# Fitting an antibody Fv to an acidic helix on an archaeal HARE-type HTH protein

A surface rich in carboxylates is well solvated, and a binder that covers it has to compensate for the water it displaces. This site, on an archaeal HTH HARE-type domain-containing protein, centers on a helix where acidic side chains surround a small nonpolar patch of leucine and cysteine. Arginines on the helix and a nearby strand complicate the charge pattern.

Target sequence: MTTMPLRGSAFERIRDVVTEHGTGEPLTAREILCLLDESDAHEEFESTHEIATVLGRRAQAGDVTVIRSSPYRYEL

Starting Fv: VH: QVQLQESGPGLVKPSQTLSLTCSFSGFSLSTPSNGVGWIRQPSGKGLEWLAHIWSDGNTYYNPSLKSRLTISKDTSKNQVSLKITSVTAADTAVYFCAHSRINFGIYKYWGQGTLVTVSS VL: DIQMTQSTSSLSASVGDRVTITCRASQSIDRALNWYQQKPGKAVKLLIYYARFLKSGVPSRFSGSGSGTDYTLTISSLQQEDFATYFCQQSYTNTATFGQGTKLEIK

Structure prediction before any mutation:
Amino acid sequence: MTTMPLRGSAFERIRDVVTEHGTGEPLTAREILCLLDESDAHEEFESTHEIATVLGRRAQAGDVTVIRSSPYRYEL
Amino acid sequence: QVQLQESGPGLVKPSQTLSLTCSFSGFSLSTPSNGVGWIRQPSGKGLEWLAHIWSDGNTYYNPSLKSRLTISKDTSKNQVSLKITSVTAADTAVYFCAHSRINFGIYKYWGQGTLVTVSS
Amino acid sequence: DIQMTQSTSSLSASVGDRVTITCRASQSIDRALNWYQQKPGKAVKLLIYYARFLKSGVPSRFSGSGSGTDYTLTISSLQQEDFATYFCQQSYTNTATFGQGTKLEIK
């Protein structure tokens, strides 16, 4: 593991920010990045690609619902 | 803490070049996805976006003013500069610089502004 | 170039009122719309970003909504400190543009 925050995964950081500051709607990776940029987690995430990668992997595990619109929306 | 401070000449004569400097702290233009924009406000009027520069060196200008504007950065000094050529009374305004991140153009932190008057 | 229009330049209201300020884009901007507050002698302050997300420290009486070309800022119960000028700004393109502002005045 890196020297970045080891308590809580990248997914848990995203989920916490979305839960605290989101609107309860499914969100695009861009919307999630905007929320993260406003929070204390902004230095961990610099692109929508990073968000989509993290959430895509958790969707494979059943932890995230992906709505396959254009762009994709994520339900955490 | 992100902070930005504008500095400028206060008074400029018509036809001269206006030079403004934004000095900032709390972020660096050596770090990806940081940007600084310039916005002005004539007395009693609205906000007019002028220009923006990103950490990668890409610059963007208000199309109606583009021929007169030059934005540049000095990464090591944490400064961004704006030049406006051939000024007229219409360029009299308060000039703000502001910080955005993640290439979205959302101006989260603003300076207090500096007044520039163009007068004979 | 995307033009942003705030059709109301000035609005009078009383403390406690529900106030709605509107902003229209000349084309769809996919919620890349930000709201700012400006008081005389004070720095410009971001309130709402990406149409509906509240900037940290902004009171929950402020909310934003909209999609496509039509966006609103709502203040659910106006407070004394909310009398200011409000600007929308699109951040959909690389060349930002601001609406002309709506001045909210005490009635």

Numbering is sequential along each chain, and binder residues are marked heavy or light. Every structure and outcome here is a computed prediction, with no binding measurement behind it.

In the starting model, heavy I102 and F104 and light Y49, Y50 and F53 cover target L33, C34 and L35. Around them, heavy R101 and K108 pair with target D37, light R31 with target E31, light R52 with target E25 and E31, and light K55 with target E38. Each variant is built on the running best, initially this design, and compared with it.

## Variant 1

Heavy I102->V with light Y50->F gives a predicted gain and becomes the running best. The valine keeps target L33 but no longer reaches D37 in this model, while the phenylalanine lies against target R30, E31 and C34 as the tyrosine did. Elsewhere, heavy S33 gains a hydrogen bond to the target E46 backbone and light D30 a salt bridge to target R73. Shedding a hydroxyl may make the ring easier to bury, though this pair cannot apportion the credit.

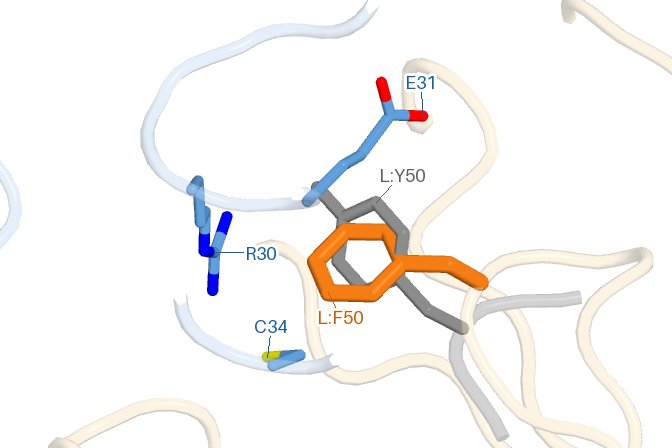
Light Y50->F, with the old side chain in gray, the new one in orange, and target R30, E31 and C34 in blue. Dashes in these pictures mark polar contacts in a single prediction; some don't hold up in repeat predictions, and the text doesn't count them.

## Variant 2

Heavy R101->W with heavy N103->D is strongly disfavored by the calculation. The arginine forms a salt bridge with target D37 and a hydrogen bond to the H42 backbone, whereas the asparagine only grazes target R30. The variant cannot be placed reliably, so its contacts are unknown. Removing a cation while adding an anion plausibly suits this acidic surface poorly.

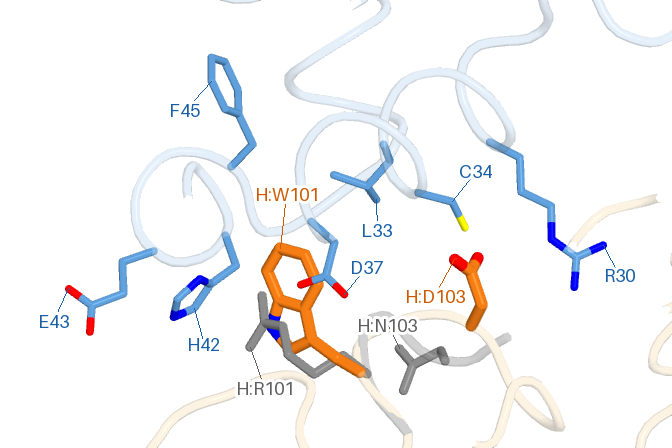
Heavy R101->W and N103->D, laid onto the earlier design's pose near target R30, D37 and H42.

## Variant 3

Heavy F104->Q outperforms the running best in silico and is carried forward. Glutamine preserves the ring's packing against target R30 and C34 and adds a hydrogen bond to R30, while heavy I106 settles onto target C34. The gain belongs to this lone substitution, probably because an amide can both lie along the arginine and accept a hydrogen bond from it.

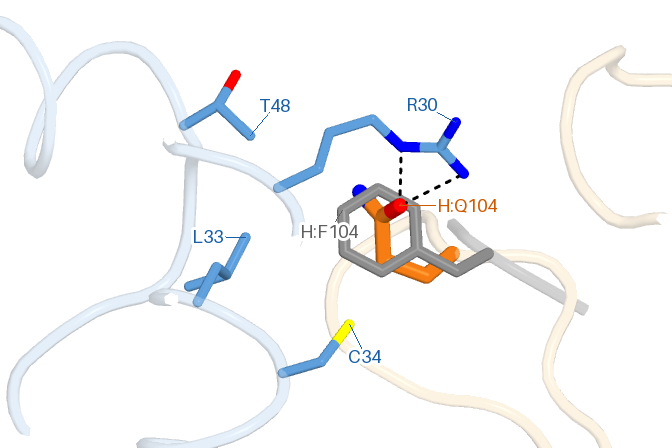
Heavy F104->Q beside target R30, L33 and C34.

## Variant 4

Light D30->Y with light S56->K produces a large predicted loss. The tyrosine gives up the salt bridge to target R73 and finds no lasting partner. The lysine keeps serine's backbone hydrogen bond to target E38 but trades the side-chain one for a salt bridge to target D40. That new pair apparently cannot cover the losses, which include the bridge from light K55 to target E38.

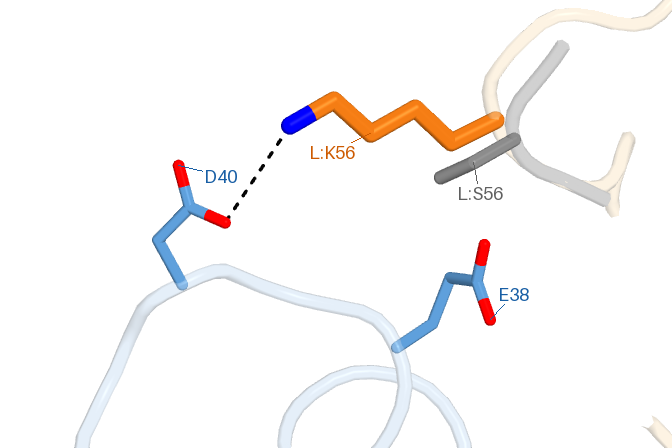
Light S56->K with target E38 and D40.

## Variant 5

With light R52->K and light F53->Y, the modelled interaction gets much weaker. Arginine bridges both target E25 and E31, whereas lysine keeps only the E25 bridge and adds a hydrogen bond to target T23. The ring, formerly against target T23, E31 and L35, retains just L35. Lysine may be unable to span two carboxylates as a guanidinium does, but either substitution could be responsible.

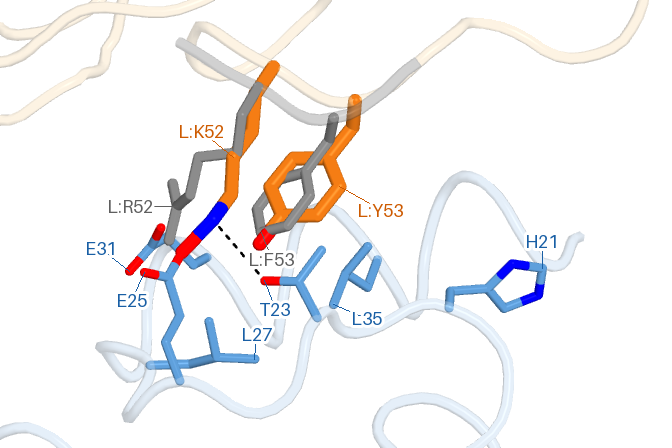
Light R52->K and F53->Y among target T23, E25, E31 and L35.

## Variant 6

Heavy S33->R with light F50->D is predicted to be severely damaging. In the running best, the serine hydrogen-bonds to the target E46 backbone and the phenylalanine covers target R30, E31 and C34. No dependable arrangement emerges for the variant. A carboxylate in place of a ring beside target E31 is a likely liability, and the bulky arginine may add another.

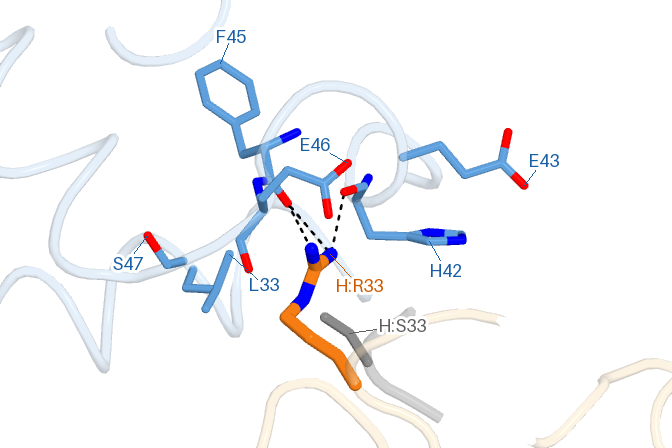
Heavy S33->R near target F45, E46 and S47.

## Variant 7

Heavy V102->F with light R52->N underperforms in silico by a wide margin. In the current running best, the valine rests on target L33 and D37, and the arginine pairs with target E25 and E31. The variant's placement is uncertain. Asparagine lacks the charge and reach for those bridges, and phenylalanine may crowd the helix.

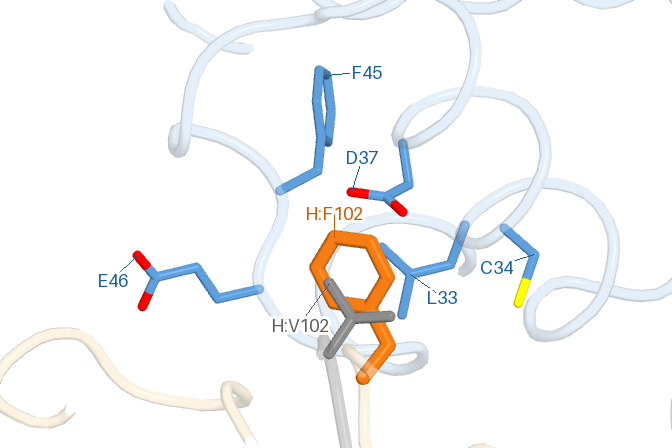
Heavy V102->F alongside target L33, C34 and D37.

## Variant 8

Light F50->Y, which restores the starting residue, brings a large predicted loss. The ring still meets target R30 and E31 but leaves C34. Heavy I106 also loses target C34, and light S91 loses its backbone hydrogen bond to target R30. Only a hydroxyl has been added, which suggests that accommodating it disturbs the surrounding packing, and that phenylalanine contributed to the gain in variant 1.

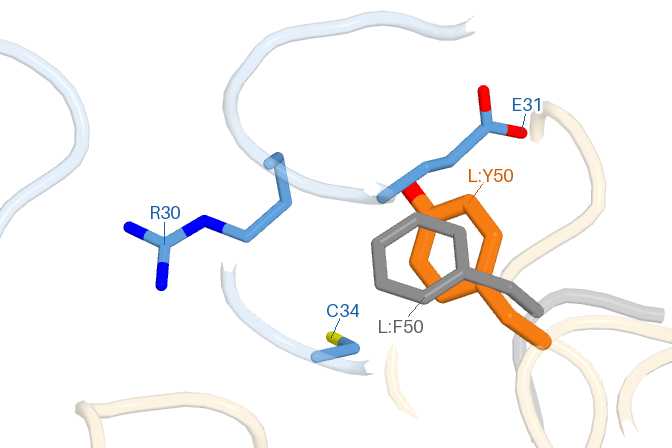
Light F50->Y with target R30, E31 and C34.

## Variant 9

The calculation disfavors light D30->I combined with light A32->Y. Isoleucine exchanges the salt bridge to target R73 for nonpolar contact with target P71. Where alanine hardly reaches target R30, tyrosine lies against it and hydrogen-bonds to target T28. These additions seem not to repay the missing ion pair and the separation of heavy I106 from target C34.

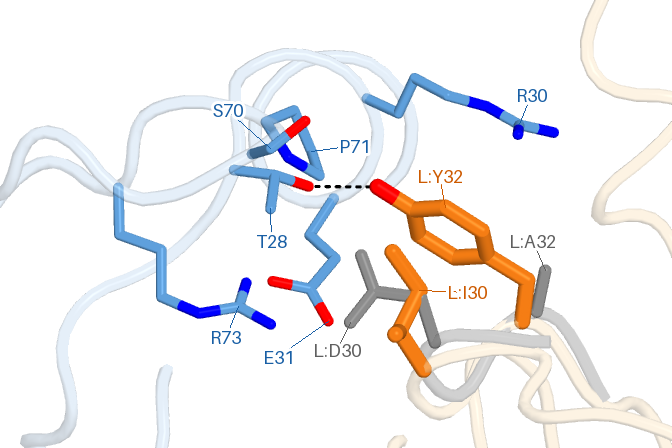
Light D30->I and A32->Y near target T28, R30, P71 and R73.

## Variant 10

Heavy K108->H with light D30->Q makes the modelled interaction far weaker. The lysine pairs with target D37 and E38, and the aspartate with target R73. The prediction settles on no trustworthy geometry, but a mostly neutral histidine and an uncharged glutamine would be expected to forfeit those salt bridges.

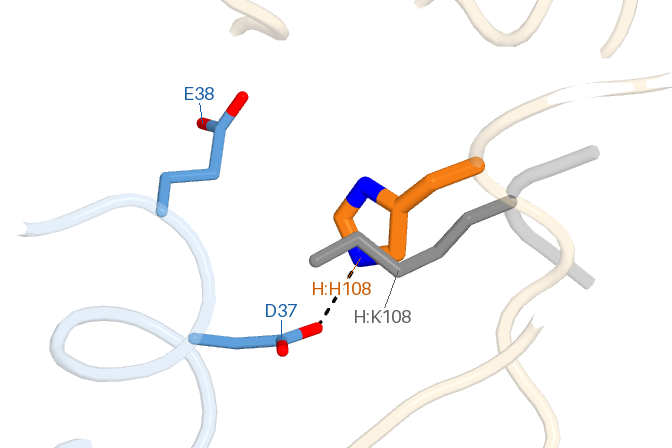
Heavy K108->H beside target D37 and E38.

## Variant 11

Light R31->G is heavily disfavored by the calculation. In the running best, this arginine pairs with target E25 while sitting close to the like charge of target R73. Glycine holds no persistent contact, and light R52 now lies near target R73, so the repulsion appears merely to move. The lost bridge probably matters, and glycine may also loosen the loop.

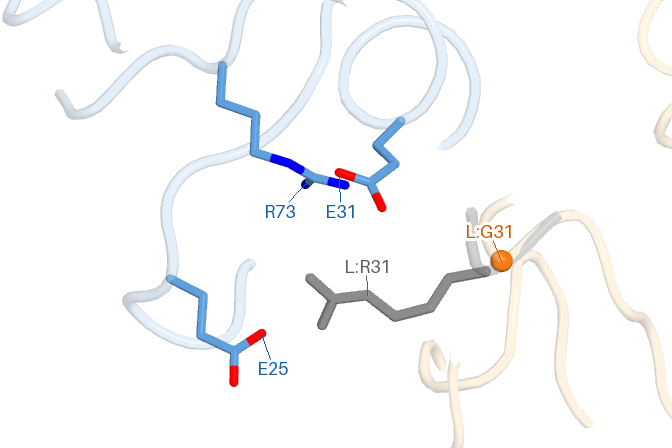
Light R31->G with target E25, E31 and R73.

## Variant 12

Heavy S33->Y with heavy V102->I results in a predicted loss. Tyrosine leans on target E46 in place of serine's hydrogen bond to that backbone. Isoleucine keeps target L33 and D37 and extends to C34, which heavy I106 vacates. The two isoleucines may compete for space, although the missing hydrogen bond could equally explain the result.

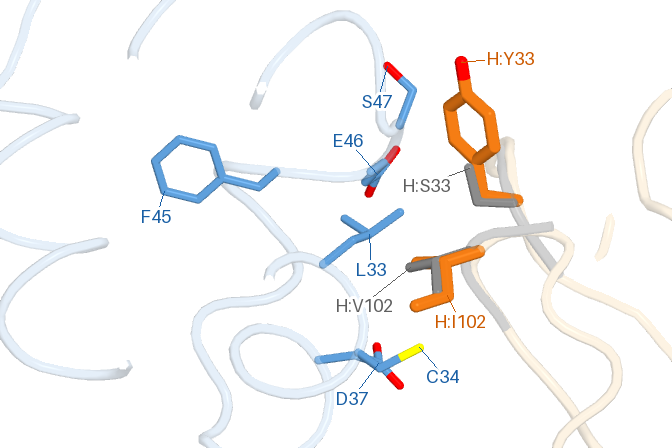
Heavy S33->Y and V102->I near target L33, C34, D37 and E46.

## Variant 13

Light F50->R with light F53->V is predicted to be highly damaging. The first ring covers target R30, E31 and C34, and the second covers target T23, E31 and L35. The variant yields no credible docking. Presumably a flexible cation and a short valine cannot replace that broad aromatic surface, even with acidic partners nearby.

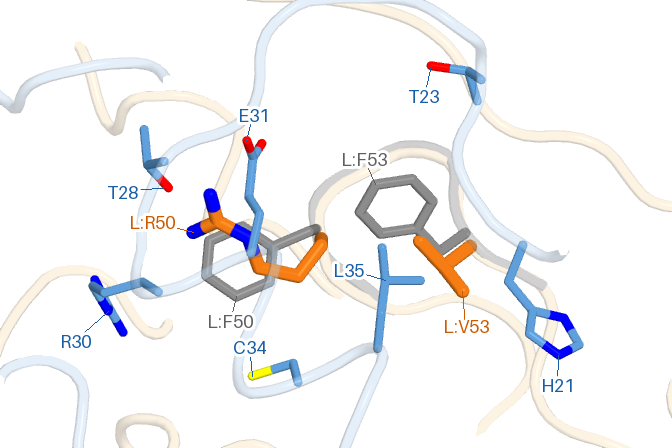
Light F50->R and F53->V, superimposed on the earlier design's pose by target R30, E31, C34 and L35.

## Variant 14

Light D30->Y with light K55->R greatly underperforms in silico. Tyrosine again loses target R73 without a stable replacement. Arginine preserves lysine's salt bridge to target E38 but not its packing there, and light S56 loses a hydrogen bond to the same glutamate. The parallel with variant 4 casts suspicion on the tyrosine, though neither variant isolates it.

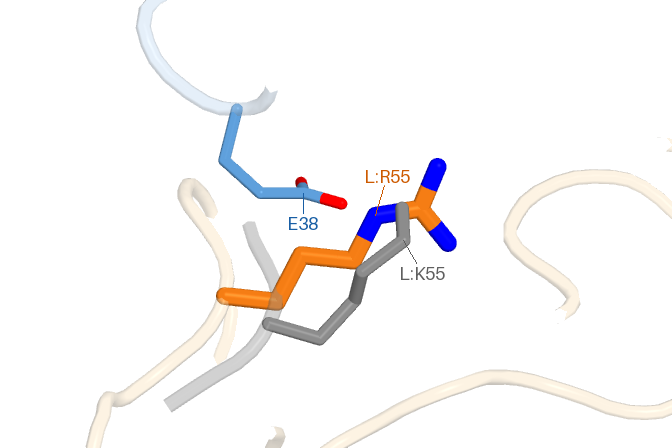
Light K55->R next to target E38.

## Variant 15

With light R52->A and light K55->R, the modelled interaction gets weaker. Alanine abandons the bridges to target E25 and E31 and merely brushes T23, while the new arginine again pairs with target E38 without packing against it. Light R31 picks up target E31 and light F53 reaches target L27, which may explain why this loss is milder than with the other replacements of light R52.

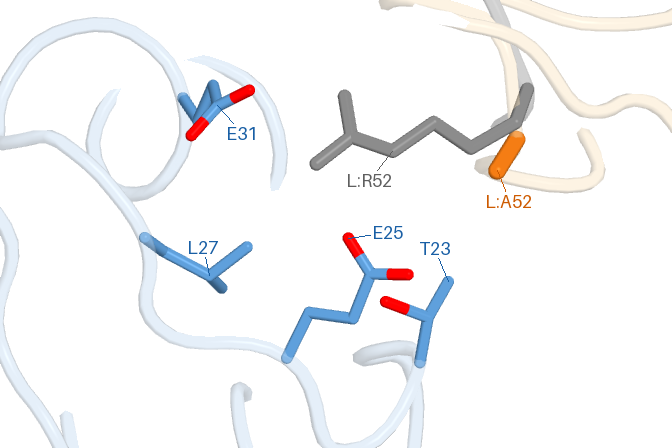
Light R52->A among target T23, E25, L27 and E31.

## Variant 16

Heavy R101->L with light S91->R leads to a large predicted loss. The original arginine packs and pairs with target D37, and the serine's backbone hydrogen-bonds to target R30. The new complex is too uncertain to read contacts from. Electrostatics offers a plausible account, since one cation is removed from beside a carboxylate and another is introduced near an arginine.

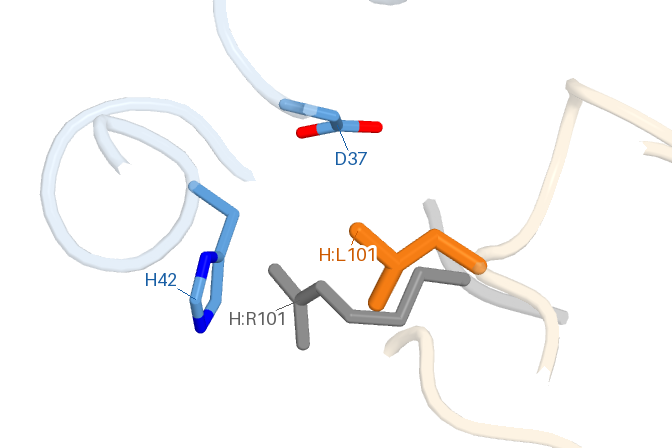
Heavy R101->L with target D37 and H42.

## Variant 17

Light F53->Y with light S91->F is predicted to be advantageous and becomes the running best. Tyrosine stays on target L35 and exchanges packing against target T23 and E31 for a hydrogen bond to E31. Phenylalanine retains the backbone hydrogen bond to target R30 and now packs against that residue, which also gains a bond from the light Y92 backbone. The same tyrosine appears in the disfavored variant 5, without its bond to target E31, so either its value depends on its neighbors or light F91 supplies the gain.

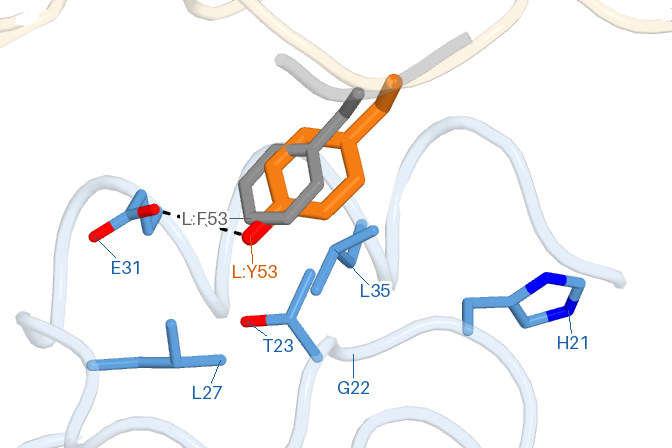
Light F53->Y near target T23, L27, E31 and L35.

## The resulting design

Variant 17 is the overall best, with a large predicted gain over the start. It carries heavy I102->V and F104->Q, and light Y50->F, F53->Y and S91->F.

Final Fv: VH: QVQLQESGPGLVKPSQTLSLTCSFSGFSLSTPSNGVGWIRQPSGKGLEWLAHIWSDGNTYYNPSLKSRLTISKDTSKNQVSLKITSVTAADTAVYFCAHSRVNQGIYKYWGQGTLVTVSS VL: DIQMTQSTSSLSASVGDRVTITCRASQSIDRALNWYQQKPGKAVKLLIYFARYLKSGVPSRFSGSGSGTDYTLTISSLQQEDFATYFCQQFYTNTATFGQGTKLEIK

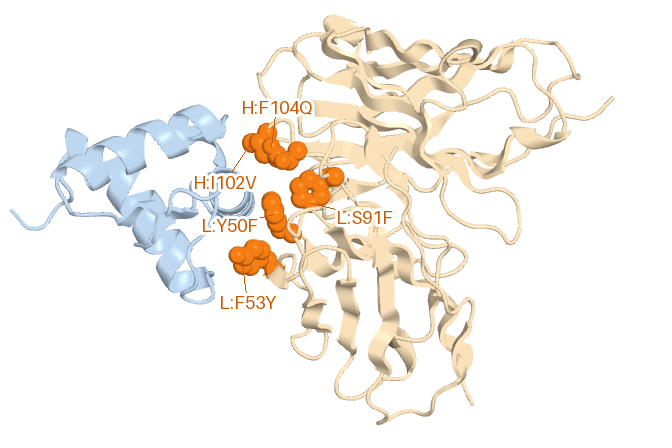
The whole final complex, with the target in pale blue, the binder in pale orange, and side chains that differ from the start as orange spheres.

## What this target wants from a binder

The predictions favor a closely fitted cover over target L33, C34 and L35, supplied by aliphatic heavy V102 and I106 and aromatic light Y49, F50 and Y53. The clearest preference is for phenylalanine over tyrosine at light 50, whereas light 53 accommodates a hydroxyl that can bond to target E31. At target R30, they favor packing combined with hydrogen-bond acceptors: glutamine at heavy 104, supported by a single substitution, and light F91 with the adjoining backbone, supported only as part of a pair.

Around this center, the favored designs match charges locally. Heavy R101 and K108 and light K55 meet target D37 and E38, light R31 and R52 meet the patch formed by target E25 and E31, and acidic light D30 meets target R73. Every variant that alters one of these charged binder residues fares worse, although only light R31 is changed alone.

The calculations therefore argue against neutralizing those positions, swapping lysine and arginine casually, placing like charges together, stripping the rings from light 50 and 53, or enlarging heavy 102. Most of these warnings rest on paired substitutions, and all remain predictions.